Scientist: The target is the ribosomal protein S18 acetylase RimI from Bacteroidota, or possibly one domain of it: MRILRATADHLAELAQLFAEYRVFYEQPMEYSRSYDFLKERIEKNESVIFIAVSDEKICGFTQLYPSFTSVGTEKIWVLNDIFVNPEYRKRGIAESLIEEVLAYSETSDRGKVVLSTSYYNLKAQKLYEKLGFTKTEFHTYVKYIESK

The starting design is a 67-residue minibinder: NSSSLSDKELREIKIKIAHEIIDELDKDFNKKLKEIKKKDGDPEAIIELRKINRSLVREVAKALDLI

Modelled complex:
Amino acid sequence: MRILRATADHLAELAQLFAEYRVFYEQPMEYSRSYDFLKERIEKNESVIFIAVSDEKICGFTQLYPSFTSVGTEKIWVLNDIFVNPEYRKRGIAESLIEEVLAYSETSDRGKVVLSTSYYNLKAQKLYEKLGFTKTEFHTYVKYIESK
Amino acid sequence: NSSSLSDKELREIKIKIAHEIIDELDKDFNKKLKEIKKKDGDPEAIIELRKINRSLVREVAKALDLI
Repeated sequence: MRILRATADHLAELAQLFAEYRVFYEQPMEYSRSYDFLKERIEKNESVIFIAVSDEKICGFTQLYPSFTSVGTEKIWVLNDIFVNPEYRKRGIAESLIEEVLAYSETSDRGKVVLSTSYYNLKAQKLYEKLGFTKTEFHTYVKYIESK
Repeated sequence: NSSSLSDKELREIKIKIAHEIIDELDKDFNKKLKEIKKKDGDPEAIIELRKINRSLVREVAKALDLI
């Protein structure tokens, strides 16, 4: 199993795994939407994507969005997405992807890696805590803005 | 040189063809998933549907030299 940074050459295969990730979160299967979304992020340098490759297949991915903190005056990473092909689970792939993210953050700009996970996902919470993440005391609020 | 295709231009055409084929596979997947969820949401049926769809998409991508 290897972990590497995704490029445009990986999009054909990665887009399918991303589309499957979206289905896991109750979205329809939408390959072209997934492909176009990822292509734009890569081309505009708006994200960093790491992929796990096993048996010559992309079996997992994680996506980082660059962000900032104002009080800390820091560049940070948001670990926004992580997903492992269900057939490849329980092989430490998610842990390896997160370890790569942490190593990447150390050699890039300093700050922190932030993420959110479901209250119900106790396995993910335990994994993040094992890897040194701590819970924050901030709530996240959303307002949906209607548009045309 | 409007009559010849570069390797890059050829790859973009293959990607477009793949999108067209896979978008049709998506319609079939979404229909079948909706039917499974309407009936009983059987987890094993959903797993099998995902495996079949992934295999078909991979075959399309291989046939077009995209993977």

All the structures and outcomes here are computed predictions, with no experimental check.

The first design changes the binder's Asn30 to Ala and Lys37 to Arg, both in helix 1. Asn30 lies against the target's Pro28 and Met29, hydrogen bonding to the Met29 backbone, while Lys37 forms a salt bridge with the target's Glu26. What happens?

Colleague: It ranks far lower than the start, and the model cannot place it reliably. Arginine keeps the charge, but alanine has no side-chain group for hydrogen bonding, so losing that hold on the target's loop may be the greater cost.

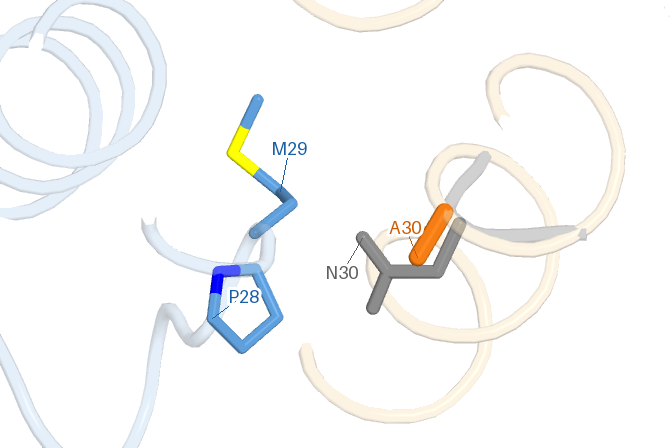
Asn30 to Ala, laid onto the earlier pose by the target's Pro28 and Met29, with the old side chain gray, the new one orange and target residues blue. Throughout, dashed lines are the polar contacts of just the one model drawn; only those that persist from model to model count as bonds in the text.

Scientist: Back on the starting design, what about Asp23 to Leu with Arg58 to Lys? Asp23 hydrogen bonds to the target's Ser32. Arg58, in helix 2, pairs with the target's Glu13 but also presses against its like-charged Lys57.

Colleague: By the model, this is less likely to bind. Leu23 has no stable contact, and Lys58 only grazes the target's Lys57. Losing both the Ser32 bond and the Glu13 salt bridge probably outweighs the few contacts gained elsewhere.

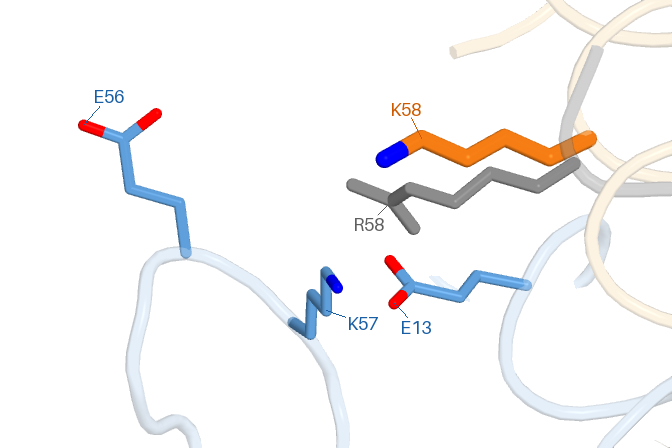
Arg58 to Lys, with the target's Glu13, Glu56 and Lys57.

Scientist: Next are Arg11 to Tyr and Phe29 to His. Arg11 just brushes the target's Asp9, while Phe29 rests on its Val23 and Met29.

Colleague: The design ranks much lower, with no dependable pose. A smaller, more polar ring may suit that hydrophobic patch poorly, though Tyr11 could contribute too.

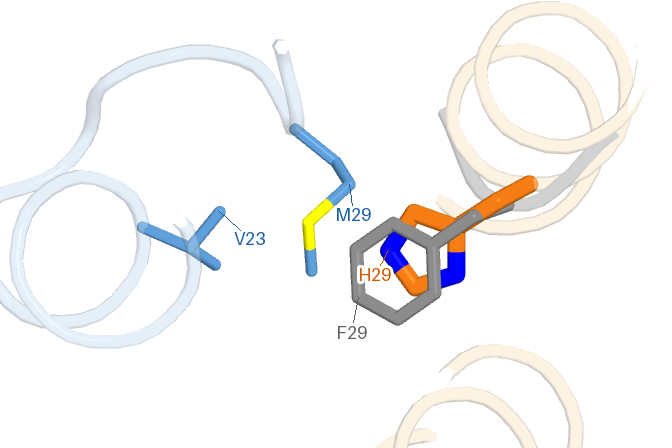
Phe29 to His, with the target's Val23 and Met29.

Scientist: And Arg11 to Ile, Ile22 to Phe, Asp23 to Asn and Val57 to Thr together? The binder's Ile22 touches the target's Tyr31, and its Val57 touches Gln16. Arg11 and Asp23 sit by the target's Asp9 and Ser32, as before.

Colleague: It is far less likely to bind, by the model, and its placement is uncertain. Phenylalanine might crowd the target's Tyr31, and threonine favors a helix only weakly, but the four edits cannot be separated.

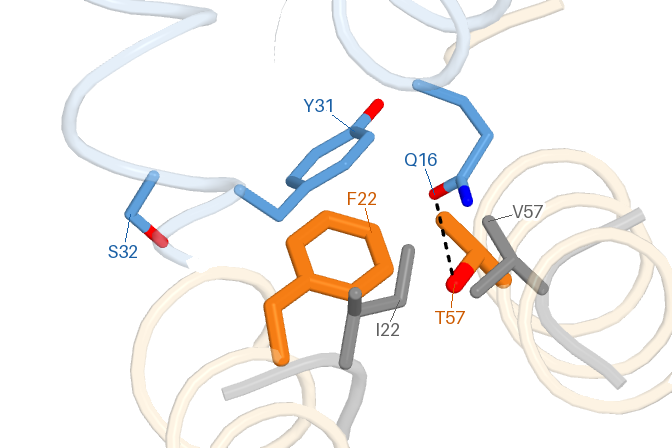
Val57 to Thr and Ile22 to Phe, with the target's Gln16, Tyr31 and Ser32.

Scientist: Take Glu12 to Lys, Arg50 to Glu, Arg58 to Glu and Leu66 to Gln. Glu12 has no regular partner, Arg50 skims the target's Val23 and Phe24, and Leu66 skims its Ala12. Arg58 has its salt bridge to Glu13.

Colleague: The modelled interface deteriorates sharply. None of the new residues makes more than a glancing contact, and the Glu13 salt bridge disappears. The binder's Ile15 also leaves the target's Tyr35, and His19 leaves Ser32. Glu50 lies near the target's Glu20, so repulsion may play a part.

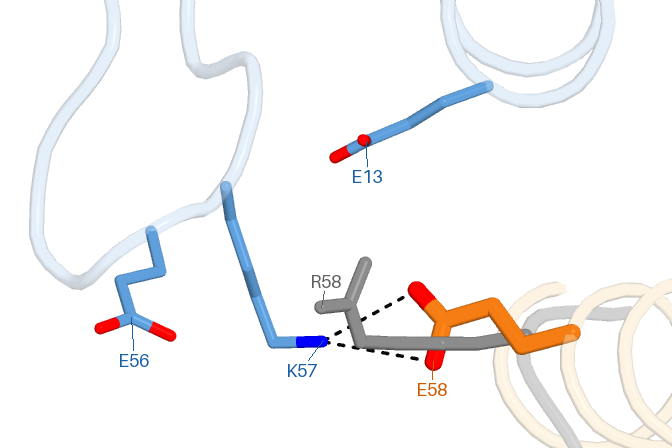
Arg58 to Glu, with the target's Glu13, Glu56 and Lys57.

Scientist: What about His19 to Phe with Asn53 to His? His19, in helix 1, sits against the target's Tyr31, Ser32 and Tyr35 and hydrogen bonds to Ser32. Asn53, in helix 2, hardly reaches the target's Gln16 and Met29.

Colleague: This one ranks higher and becomes the best design so far. Phe19 gives up the hydrogen bond but keeps all three neighbors and adds the target's Asp36. His53 bonds to Gln16 and leans on Met29. A hydrophobic ring plausibly suits the two tyrosines, while histidine reaches farther than asparagine. Either edit or both could be responsible.

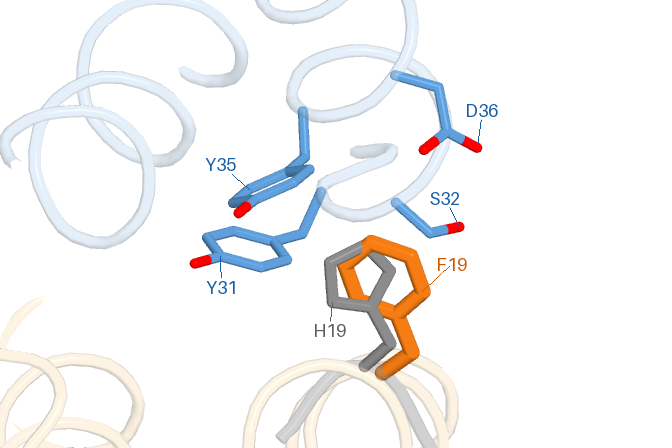
His19 to Phe, with the target's Tyr31, Ser32, Tyr35 and Asp36.

Scientist: Building on that, we have Arg58 to Glu and Ala61 to Asn. Arg58 still sits between the target's Glu13 and Lys57, and Ala61 has no lasting contact.

Colleague: It is predicted to bind more tightly, so both edits carry forward. Glu58 forms a salt bridge with the target's Lys57, turning repulsion into attraction, and Asn61 hydrogen bonds to its Tyr31. Glu58 formed no such bridge in the earlier four-edit design, so its value seems to depend on the surrounding residues.

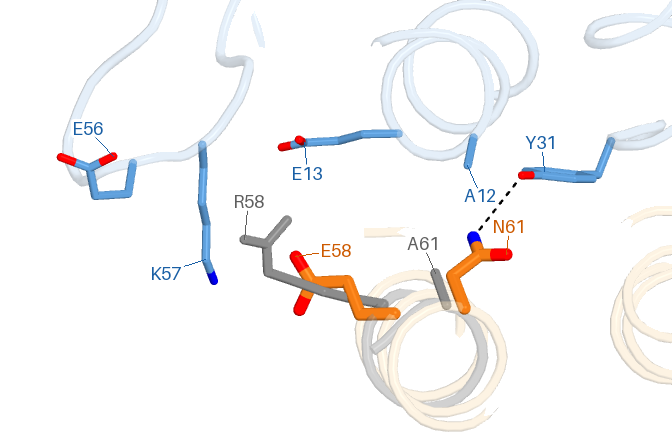
Arg58 to Glu and Ala61 to Asn, with the target's Ala12, Glu13, Tyr31, Glu56 and Lys57.

Scientist: How about Ile15 to Val and His53 to Gln? Ile15 rests on the target's Tyr35, and His53 has its contacts with Gln16 and Met29.

Colleague: The design ranks far below the best design so far, and the binder shifts on the target. Val15 still meets Tyr35 and adds Ala12, but Gln53 loses the Gln16 bond and scarcely reaches Met29. The binder's Asp23 also lets go of Ser32. The histidine may have been helping to fix the pose.

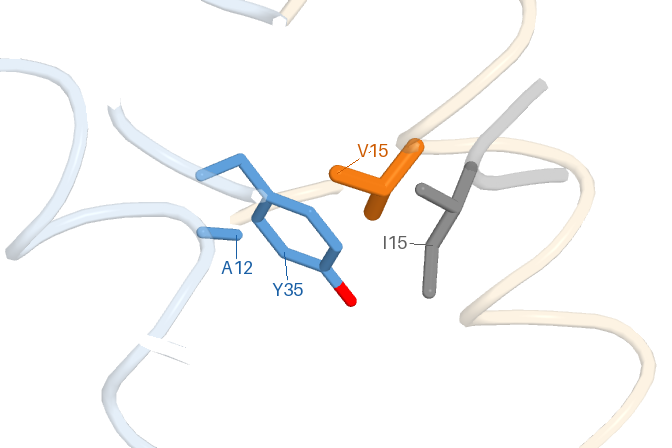
Ile15 to Val, with the target's Ala12 and Tyr35.

Scientist: Then Arg50 to Thr and Glu59 to Ala, two helix 2 residues with no steady partner in the best design so far?

Colleague: The ranking is about the same, and neither edit is kept. Thr50 settles against the target's Glu20, Ala59 stays out of contact, and Asn61 gains a bond to the target's Ala12 backbone. Added contacts need not bring a predicted gain.

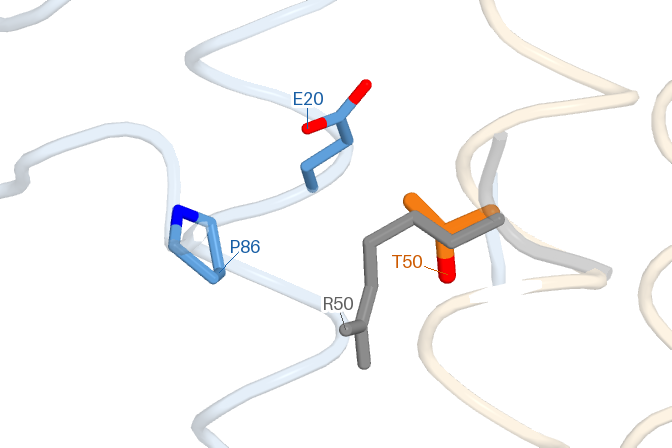
Arg50 to Thr, with the target's Glu20 and Pro86.

Scientist: Consider Arg54 to Tyr with Asn61 to Gln. Arg54 forms a salt bridge with the target's Glu20, and Asn61 bonds to its Tyr31.

Colleague: Predicted binding is weaker. Gln61 keeps the Tyr31 bond and adds one to the Ala12 backbone. Tyr54 lies against the target's Gln16 with no salt bridge, and His53 loses its bond to that glutamine. I suspect this acidic spot prefers a positive charge, although the longer Gln61 could also matter.

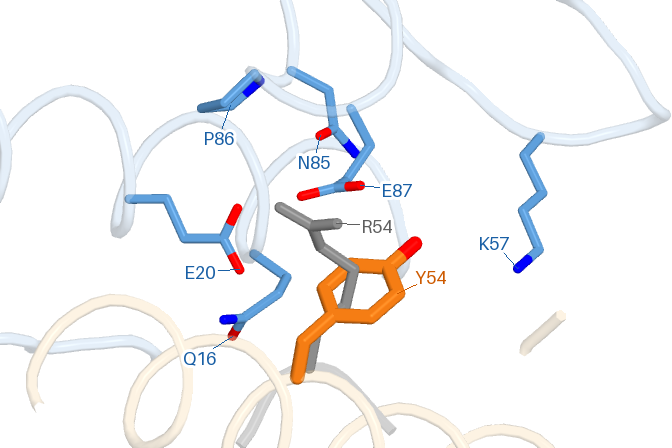
Arg54 to Tyr, with the target's Gln16, Glu20, Lys57, Asn85, Pro86 and Glu87.

Scientist: And Asn1 to Ser with Lys38 to Glu? One is at the binder's N-terminus and the other in helix 1, and neither has a stable target contact.

Colleague: The predicted binding is essentially unchanged, and the edits are dropped. Neither new residue engages the target, which probably explains why even a charge reversal is tolerated.

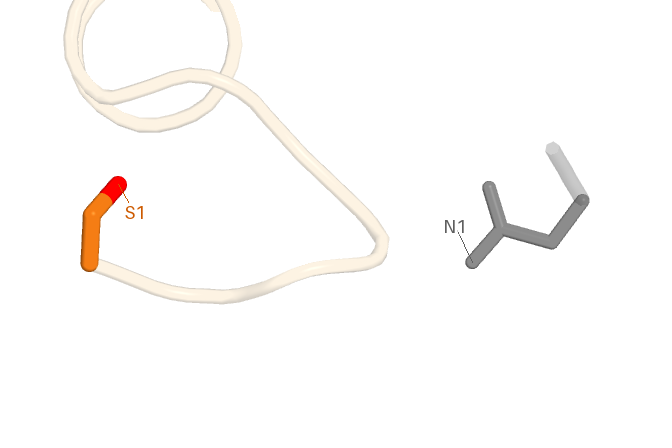
Asn1 to Ser, with the old binder laid onto the new pose and no target residue near enough to draw.

Scientist: What of Val57 to Leu and Asn61 to Asp? The binder's Val57 now touches the target's Gln16 and Tyr31, one helical turn from the bond between Asn61 and Tyr31.

Colleague: The modelled interface deteriorates badly. Leu57 keeps both neighbors, but Asp61 holds on to nothing. His53 loses its Gln16 bond, and helix 1 loses contacts with the target's Tyr35 and Asp36. The bulkier leucine may nudge the helices, or the new negative charge may be unwelcome near the target's Glu13.

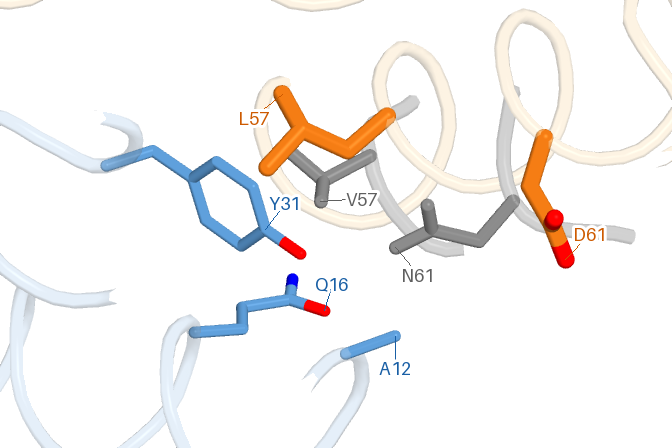
Val57 to Leu and Asn61 to Asp, with the target's Ala12, Gln16 and Tyr31.

Scientist: Now come Asn1 to Ser, Ile15 to Val, Arg50 to Thr and Lys51 to Arg. Asn1 and Arg50 lack steady contacts, Ile15 touches the target's Tyr35, and Lys51 lies against its Glu87.

Colleague: By the model, it is more likely to bind, and it becomes the best design so far. Ser1 stays free, Val15 keeps Tyr35, Thr50 meets Glu20, and Arg51 forms a salt bridge with Glu87. The binder's Ile47 also reaches Glu87. Ser1 and Thr50 each appeared in designs that changed little, so the new bridge is a plausible cause, though not an isolated one. Val15 is tolerated here, which points to Gln53 as the likelier problem in their earlier pairing.

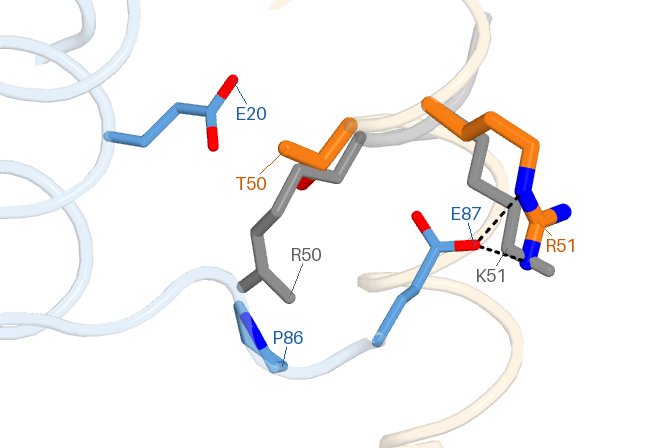
Arg50 to Thr and Lys51 to Arg, with the target's Glu20, Pro86 and Glu87.

Scientist: From there, try Phe19 to Leu, Asp23 to Gln, Ile47 to Gln and Val57 to Ile. On the target, Phe19 covers Tyr31, Ser32, Tyr35 and Asp36, while Asp23 bonds to Ser32. Ile47 touches Glu87, and Val57 touches Gln16 and Tyr31.

Colleague: It ranks lower. Ile57 keeps its neighbors, but Leu19 falls short of Asp36, Gln23 loses the Ser32 bond, and Gln47 only grazes Glu87. Several small losses probably add up.

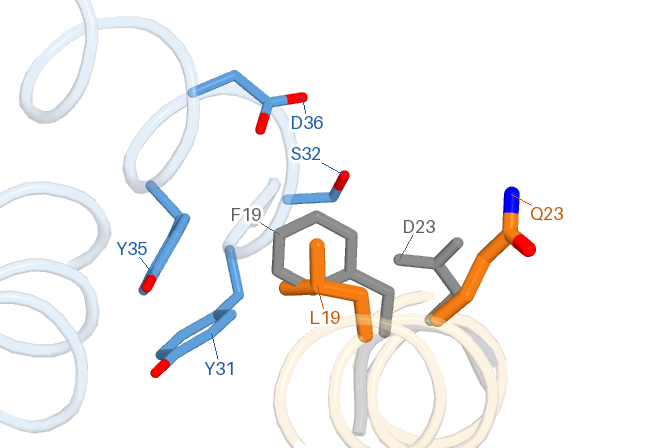
Phe19 to Leu and Asp23 to Gln, with the target's Tyr31, Ser32, Tyr35 and Asp36.

Scientist: What about the binder's Asp26 to Pro and Phe29 to Met? Asp26 touches the target's Met29 and hydrogen bonds to its Tyr31 backbone. Phe29 rests on the target's Val23 and Met29.

Colleague: It is much less likely to bind, by the model, which finds no convincing pose. Proline cannot make that side-chain bond and tends to kink a helix, while methionine gives up the ring's broad, rigid surface. Both could contribute.

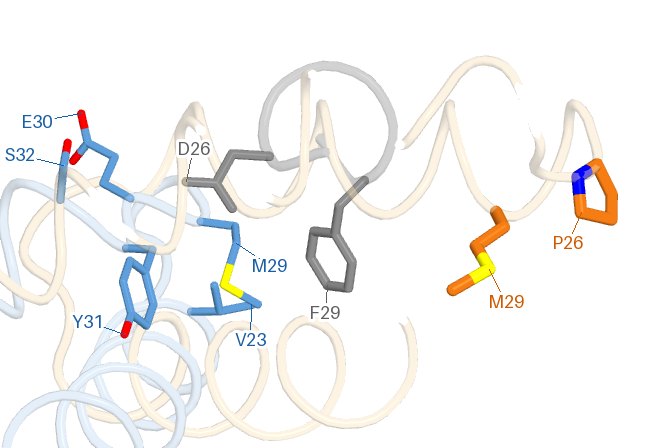
Asp26 to Pro and Phe29 to Met, laid onto the earlier pose by the target's Val23, Met29, Glu30, Tyr31 and Ser32.

Scientist: And Asp26 to Phe with Asn61 to Phe? Both original residues hydrogen bond to the target's Tyr31, Asp26 through its backbone.

Colleague: Binding is predicted to be far weaker. Phe26 touches the target's Gln16, Met29, Glu30 and Tyr31, and Phe61 touches Ala12 and Tyr31, but neither can hydrogen bond there. Although Asp23 picks up backbone bonds, the binder's Val15, Phe19 and Phe29 each lose a contact. The large rings seem to disturb the fit around them.

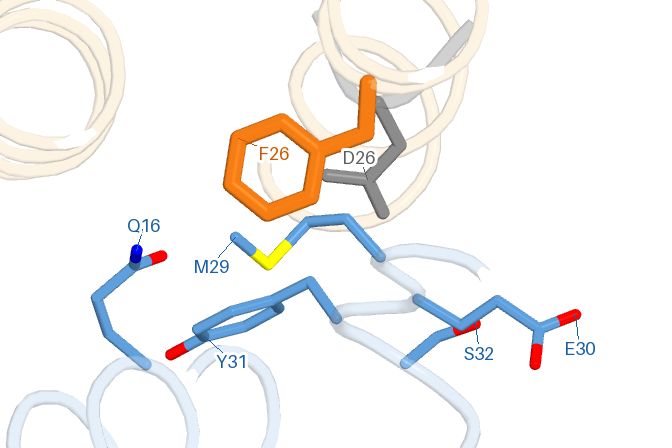
Asp26 to Phe, with the target's Gln16, Met29, Glu30, Tyr31 and Ser32.

Scientist: Which design is best overall?

Colleague: The one with Ser1, Val15, Phe19, Thr50, Arg51, His53, Glu58 and Asn61. It ranks far higher than the start and has a confidently predicted interface: SSSSLSDKELREIKVKIAFEIIDELDKDFNKKLKEIKKKDGDPEAIIELTRIHRSLVEEVNKALDLI

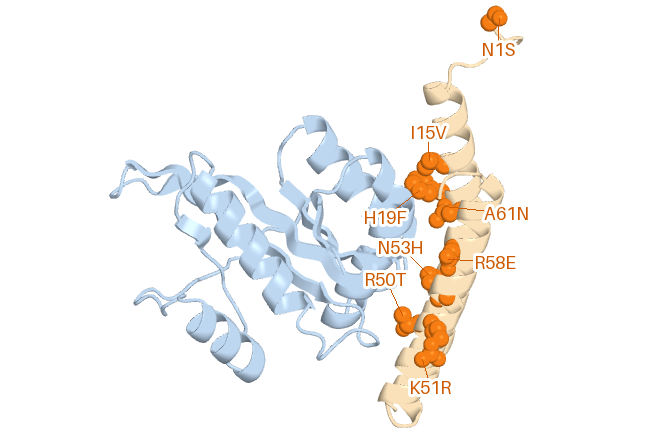
The final complex, with the target pale blue, the binder pale orange and side chains that differ from the start as orange spheres.

Scientist: So what does this target want from a binder?

Colleague: On helix 1, the predictions favor hydrophobic side chains at binder positions 15, 19, 22 and 29. Val15, Phe19 and Ile22 cover the target's Tyr31 and Tyr35, and Phe29 covers its Val23 and Met29. Among them belong short hydrogen-bonding residues: Asp23 for the target's Ser32, and Asp26 and Asn30 for its Tyr31 and Met29 backbone. Lys37 pairs with the target's Glu26.

On helix 2, they favor His53 by the target's Gln16, a compact Val57, and Asn61 bonding to Tyr31. Charges should complement the target, with Arg51 and Arg54 by its Glu87 and Glu20, and Glu58 by its Lys57.

They argue against trading those hydrogen bonds for hydrophobic bulk, putting proline in helix 1, or removing the Phe29 ring or the Arg54 charge. Every design combined edits, so these preferences are inferences about single positions.